Q: A phenylalanine on a helical stretch of this target faces an antibody Fv. The target is a lipocalin-like domain-containing protein from Capnocytophaga.

Target: MKKTILLLVAIFAMVACGKSDDKGDGGSSSGKFNPPNWIQGKWLNKSAGGNIGYEFAKNDICIIANATTLCYGSGVNADFITNVKEESTDKVYKVSFTVSGTTMKSYEFTKVSDKTITSNEHPGMILTKQ

Starting Fv: VH: EVQLVQSGAEVKKPGESLKISCKGSGYSFTYYSIGWVRQMPGKGLEWMGIIQPFESAPRYSPSFQGQVTISADKSITTAYLQWSSLKASDTAMYYCARLSGGQPGGFAYWGQGTLVTVSS VL: DIVMTQTPLSSPVTLGQPASISCRSSQSLLDSNGNIFLSWLQQRPGQPPRLLIYKGSNRFSGVPDRFSGSGAGTDFTLKISRVEAEDVGVYYCMQFLRLPITFGGGTKVEIK

How does the Fv meet that helix?

A: Every structure and outcome here is computed, not measured, so real binding may differ. Numbering runs sequentially along each chain. HC and LC mark the Fv's heavy and light chains, and unmarked residues are the target's.

The phenylalanine, F80, lies against HC R59 and LC L99, while nearby V76 meets the third CDR loop of both chains. Farther out, HC Y31 and HC Y32 rest on strand residue T68, and CDR-L1 reaches N59 in a loop.

Q: With that as the baseline, what does HC L99V + HC G102L do?

A: It ranks worse. In CDR-H3, the shorter HC V99 loses hold of V76. HC L102 settles on L70, where the glycine only grazed T69, and HC F54 loses both L70 and V99. The new leucine may compete with HC F54 for that surface.

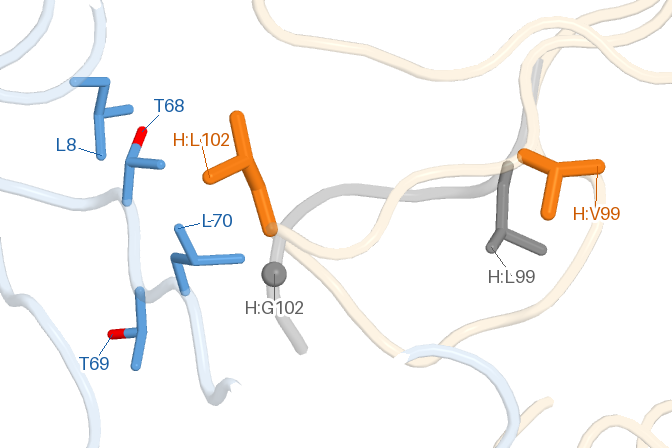
HC L99V + HC G102L near T68, T69 and L70, with the old binder laid onto the new pose, old side chains gray, new ones orange and target residues blue. Dashes in these pictures mark polar contacts in a single prediction; some don't hold up in repeat predictions, and the text doesn't count them.

Q: What about HC G102P + LC S32D?

A: This pair ranks worse too. HC P102 brushes S74 instead of T69. In CDR-L1, LC D32 keeps the serine's hydrogen bond to N59 and adds packing there. The pose shifts, perhaps because proline restricts a backbone that glycine leaves flexible.

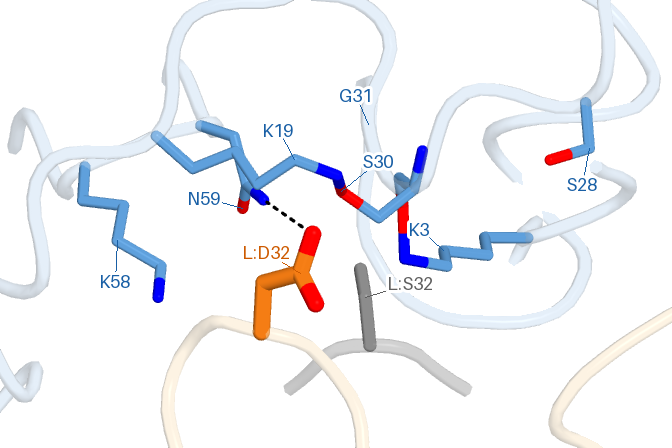
LC S32D with K58 and N59.

Q: And HC S33N + HC P58T?

A: The design ranks better and becomes the baseline. In CDR-H1, HC S33 hardly reaches N77, whereas the longer asparagine hydrogen-bonds to it. In CDR-H2, HC T58 lightly touches F80 and S100, where proline had no steady contact. HC Y31 gains A65, HC F54 trades V99 for I63, and HC E55 trades packing on S100 for a hydrogen bond to Y72. Pairing two amides at N77 plausibly helps, though the swaps arrive together.

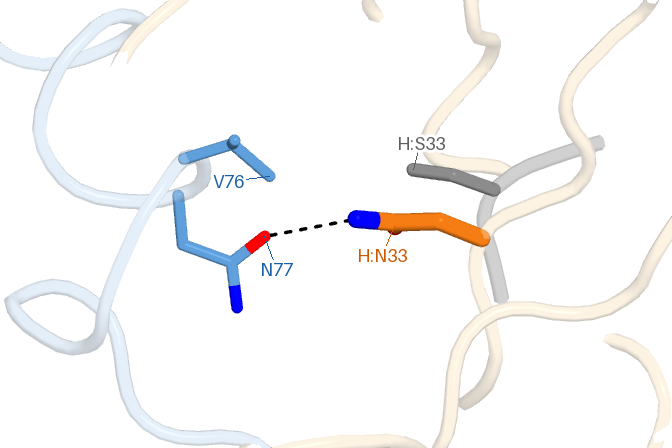
HC S33N with V76 and N77.

Q: How does HC Y31I + LC F37Y fare?

A: It ranks far worse. In the baseline, HC Y31 lies against A65 and T68, and LC F37 against S74 and G75. The variant cannot be placed reliably on the target, so there are no new contacts to explain the result.

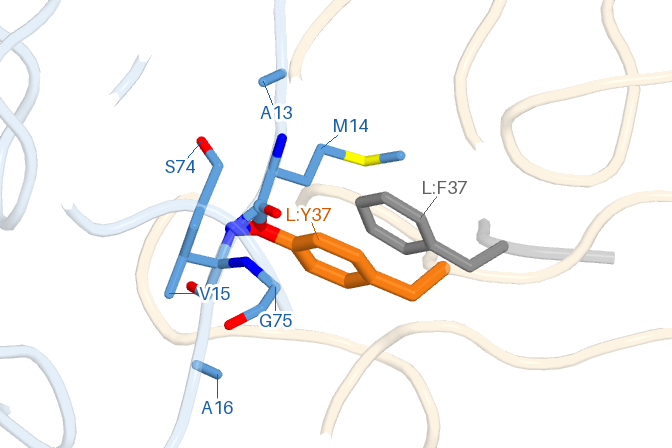
LC F37Y with S74 and G75.

Q: What comes of HC S28T + HC Y32F?

A: That step ranks far worse. In CDR-H1, HC T28 loses the serine's faint touch on T68, while HC F32 still packs there without the tyrosine's hydroxyl. The pose moves, HC F54 leaves I63, and the hydrogen bonds from HC Q52 to N77 and HC E55 to Y72 disappear. Conservative swaps in one loop can apparently unsettle its neighbor.

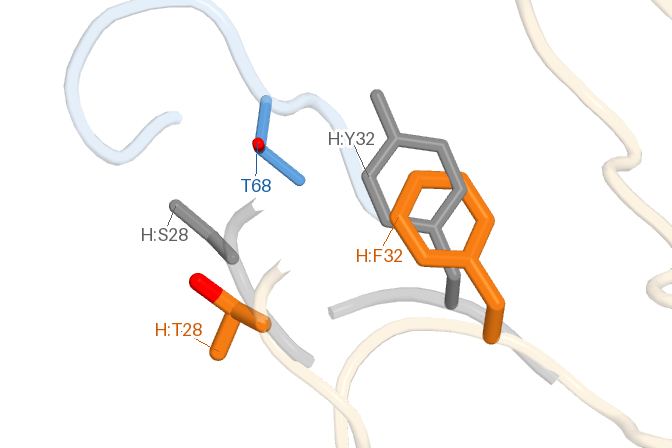
HC S28T + HC Y32F with T68.

Q: And HC L99E + HC Q103K, in CDR-H3?

A: These rank better, and both carry forward. HC K103 lies against T69, where glutamine made no lasting contact, possibly using the hydrocarbon stem of the lysine. HC E99 only grazes V76, as the leucine does by this stage, and LC L97 loses its backbone hydrogen bond to V76. The contacts reveal no clear role for the new charges.

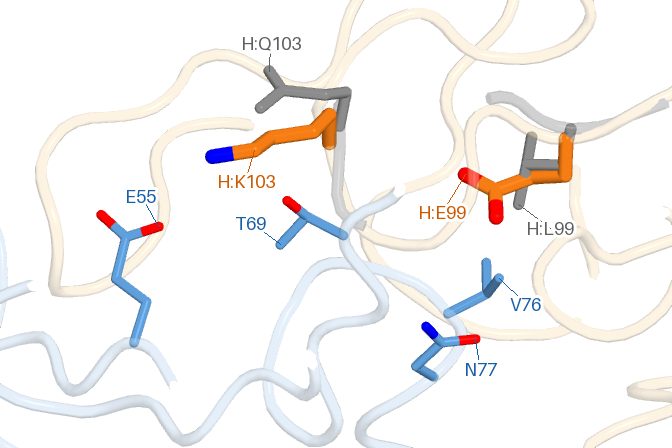
HC L99E + HC Q103K with T69, V76 and N77.

Q: What happens with HC Q52M + LC F37Y?

A: The pair ranks better and sets a new baseline. HC M52 gives up glutamine's hydrogen bond to N77 and packs against both N77 and F80, and its flexible, nonpolar chain should suit an aromatic ring. LC Y37 no longer packs on S74, but stays on G75 and hydrogen-bonds to its backbone. LC N33 also gains a hydrogen bond to N59. LC F37Y has now appeared in both a loss and a gain, so its own effect is unresolved.

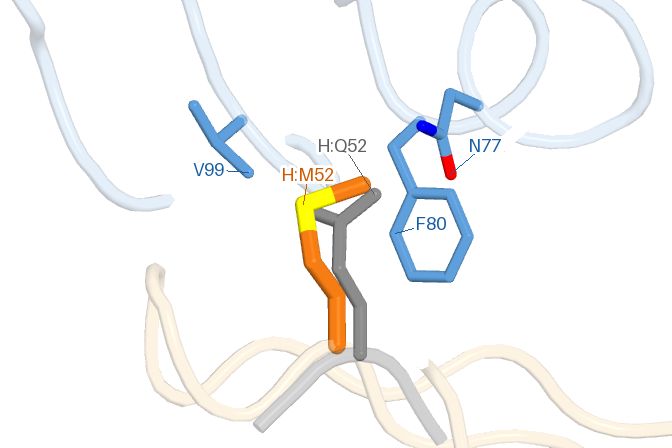
HC Q52M with N77, F80 and V99.

Q: How about HC N33Q + HC G102H?

A: The result ranks far worse. HC Q33 still hydrogen-bonds to N77, while HC H102 loses glycine's light contact with S74 and N77. HC E99, which packs on V76 in this baseline, lets go, although HC K103 gains C71 and LC L97 regains its bond to V76. The longer amide or the bulky histidine may distort the fit around the helix.

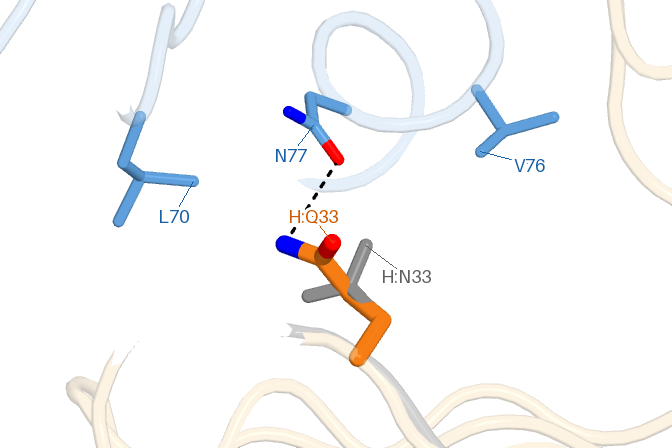
HC N33Q with L70, V76 and N77.

Q: Where does HC F54V + HC G101Q land?

A: It ranks about level, so the baseline stays. The smaller HC V54 scarcely reaches I63 and L70, which the ring covered. HC Q101 packs on S74 and G75 in place of glycine's backbone hydrogen bond to N77. As the pose shifts, HC E99 leaves V76, but HC Y31 gains I63, LC L97 bonds to V76 and LC R98 packs on D79. Gains and losses may cancel.

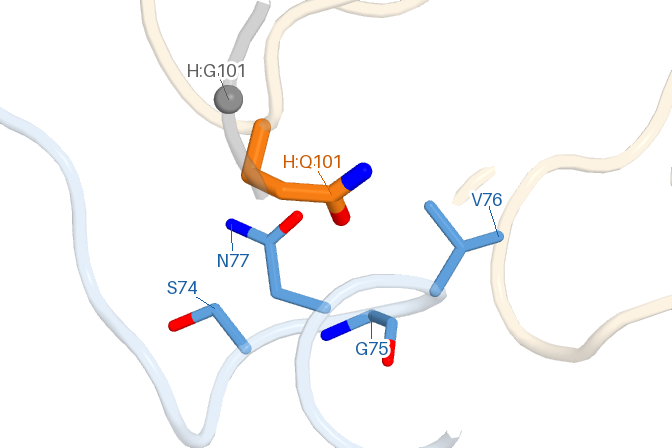
HC G101Q with S74, G75, V76 and N77, the old binder laid onto the new pose.

Q: And HC S28Q + HC Y31I?

A: That ranks worse. HC Q28 skims A65 and T68, little more than the serine did. HC I31 keeps T68 and picks up T69 and L70, but loses the tyrosine's packing on A65. A branched side chain may fit these strands less well than a flat ring, despite its new neighbors.

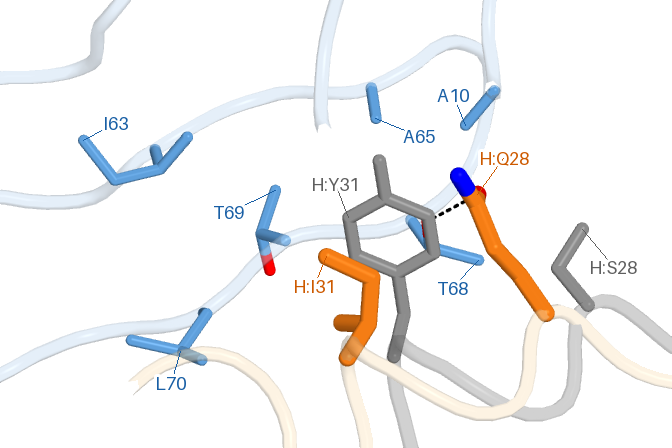
HC S28Q + HC Y31I with A65, T68, T69 and L70.

Q: What does HC M52I + HC E99W give?

A: A design that ranks far worse. HC I52 holds F80 but loses N77, perhaps because it lacks methionine's reach. HC W99 packs on V76 as glutamate did, so the large ring finds no new partner and may crowd CDR-H3.

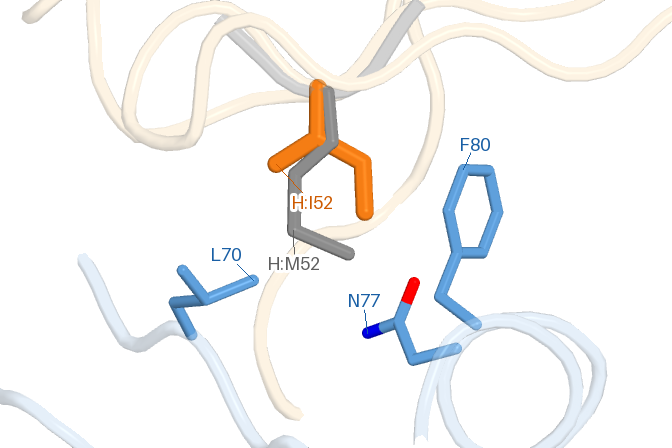
HC M52I with L70, N77 and F80.

Q: What about HC N33S + HC M52Q?

A: Restoring these starting residues ranks far worse. HC S33 loses the hydrogen bond to N77, and HC Q52 only brushes N77, F80 and V99. HC G102 gains backbone hydrogen bonds to T69, C71 and N77, but HC E55 loses packing on K105, HC E99 leaves V76, and LC N33 loses its bond to N59. This suggests that HC N33 and HC M52 matter, at least as a pair.

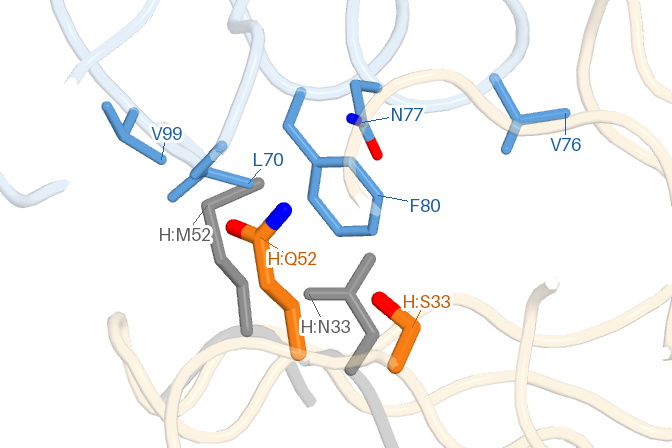
HC N33S + HC M52Q with V76, N77, F80 and V99.

Q: And HC Y31K + LC R98K?

A: This step also ranks far worse. HC K31 keeps T68 but not A65. In CDR-L3, LC R98 forms a salt bridge with D79, which the lysine hardly touches, and LC N33 loses its bond to N59. Positive charge alone seems insufficient at D79, where arginine's longer reach and broad tip may count.

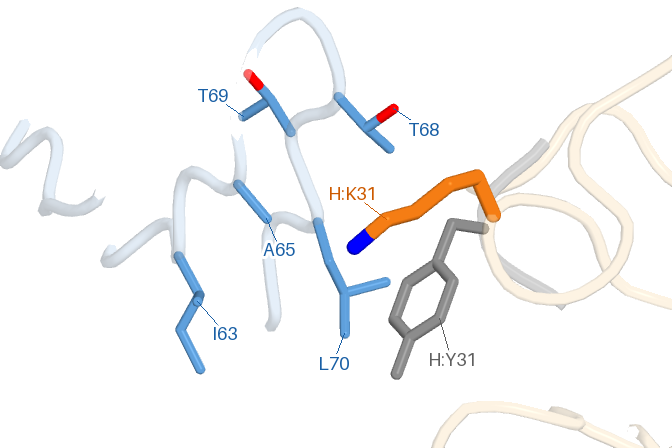
HC Y31K with I63, A65, T68, T69 and L70.

Q: How does HC G101D + LC L99F compare?

A: It ranks worse. HC D101 loses the backbone hydrogen bond to N77 and merely grazes T69, and HC E99 comes off V76. LC F99 preserves leucine's contacts with V76 and D79 and adds F80. HC K103, LC Y37 and LC L97 gain contacts too. An aspartate with no charged partner on the target might outweigh all that, but the contacts do not settle it.

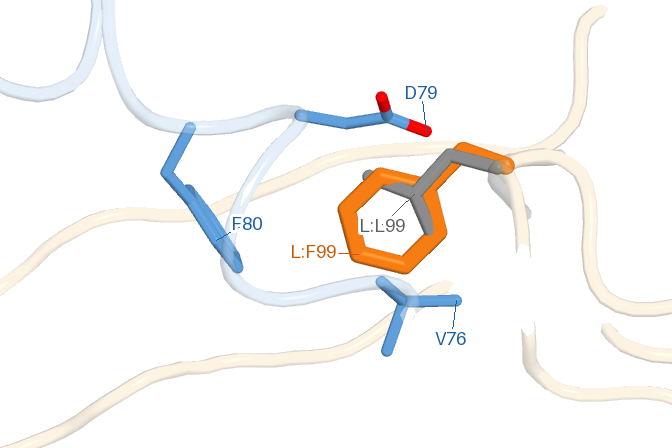
LC L99F with V76, D79 and F80.

Q: What follows from HC N33T + HC T58K?

A: Together they rank far worse. The shorter HC T33 touches N77 only faintly, without the hydrogen bond. HC K58 loses threonine's backbone bond to S100 and just skims F80 and S100. The pose shifts and HC E99 leaves V76, so the lost bonds may help position the Fv.

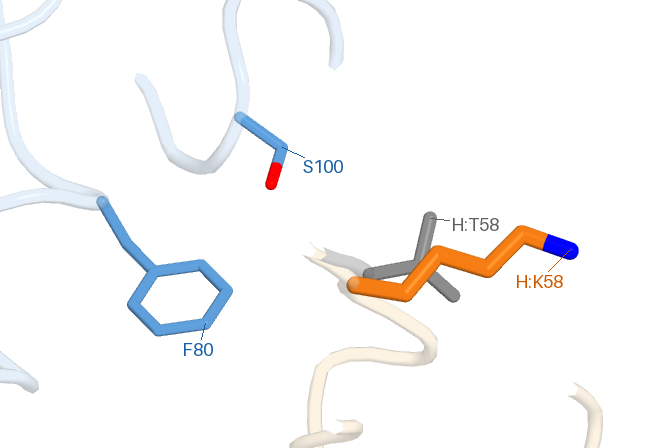
HC T58K with F80 and S100.

Q: And HC Y31A + LC L97I?

A: The variant ranks worse. HC A31 retains T68 but loses A65, while LC I97 brushes G75, V76 and D79 just as leucine did. With a shift in pose, HC Y32 leaves T68 and LC N33 loses its bond to N59. Removing the ring is the likelier cause, though it is not isolated.

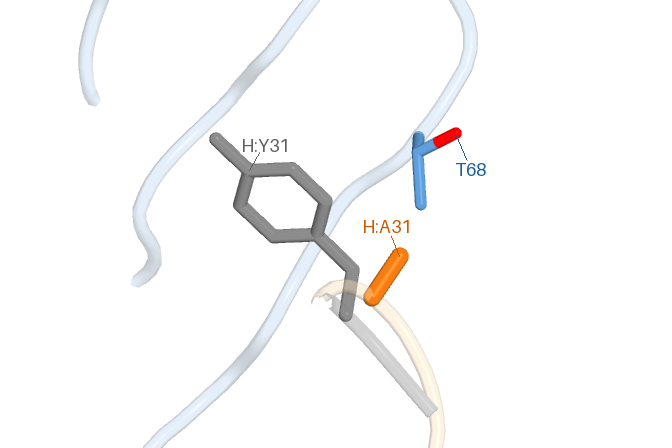
HC Y31A with T68, the old binder laid onto the new pose.

Q: Which design comes out best overall?

A: The one carrying HC S33N + HC Q52M + HC P58T + HC L99E + HC Q103K + LC F37Y. It ranks far better than the start, and its interface is predicted with confidence.

Final Fv: VH: EVQLVQSGAEVKKPGESLKISCKGSGYSFTYYNIGWVRQMPGKGLEWMGIIMPFESATRYSPSFQGQVTISADKSITTAYLQWSSLKASDTAMYYCARESGGKPGGFAYWGQGTLVTVSS VL: DIVMTQTPLSSPVTLGQPASISCRSSQSLLDSNGNIYLSWLQQRPGQPPRLLIYKGSNRFSGVPDRFSGSGAGTDFTLKISRVEAEDVGVYYCMQFLRLPITFGGGTKVEIK

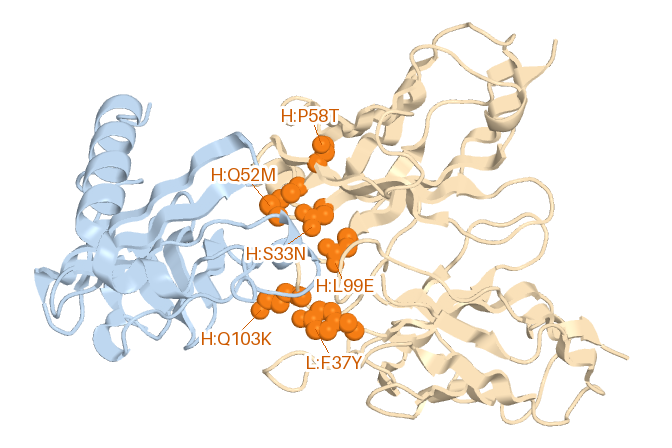
The final complex, with the target pale blue, the binder pale orange and side chains that differ from the start as orange spheres.

Q: So what does this target want from a binder?

A: The predictions favor a close fit around the helix bearing V76, N77, D79 and F80. That means asparagine at HC 33 to hydrogen-bond with N77, flexible methionine at HC 52 across N77 and F80, and arginine at LC 98 for D79. HC E99, LC L99 and LC I101 pack on V76, while HC I50, HC A57 and HC R59 surround F80.

Beyond the helix, they favor aromatic rings on the strands, with HC Y31 over A65 and T68 and HC Y32 beside it. HC F54 covers I63 and L70, though valine is tolerated there alongside HC G101Q. HC K103 rests on T69, and polar links complete the rim: HC E55 to Y72 and K105, the HC T58 backbone to S100, LC Y37 to G75, and LC S32 and LC N33 to N59.

The predictions disfavor designs that replace HC Y31, HC N33 or HC G102, put valine or tryptophan at HC 99, or lose the D79 salt bridge. Because every step pairs two swaps, these preferences are inferences, firmest where several different replacements point the same way.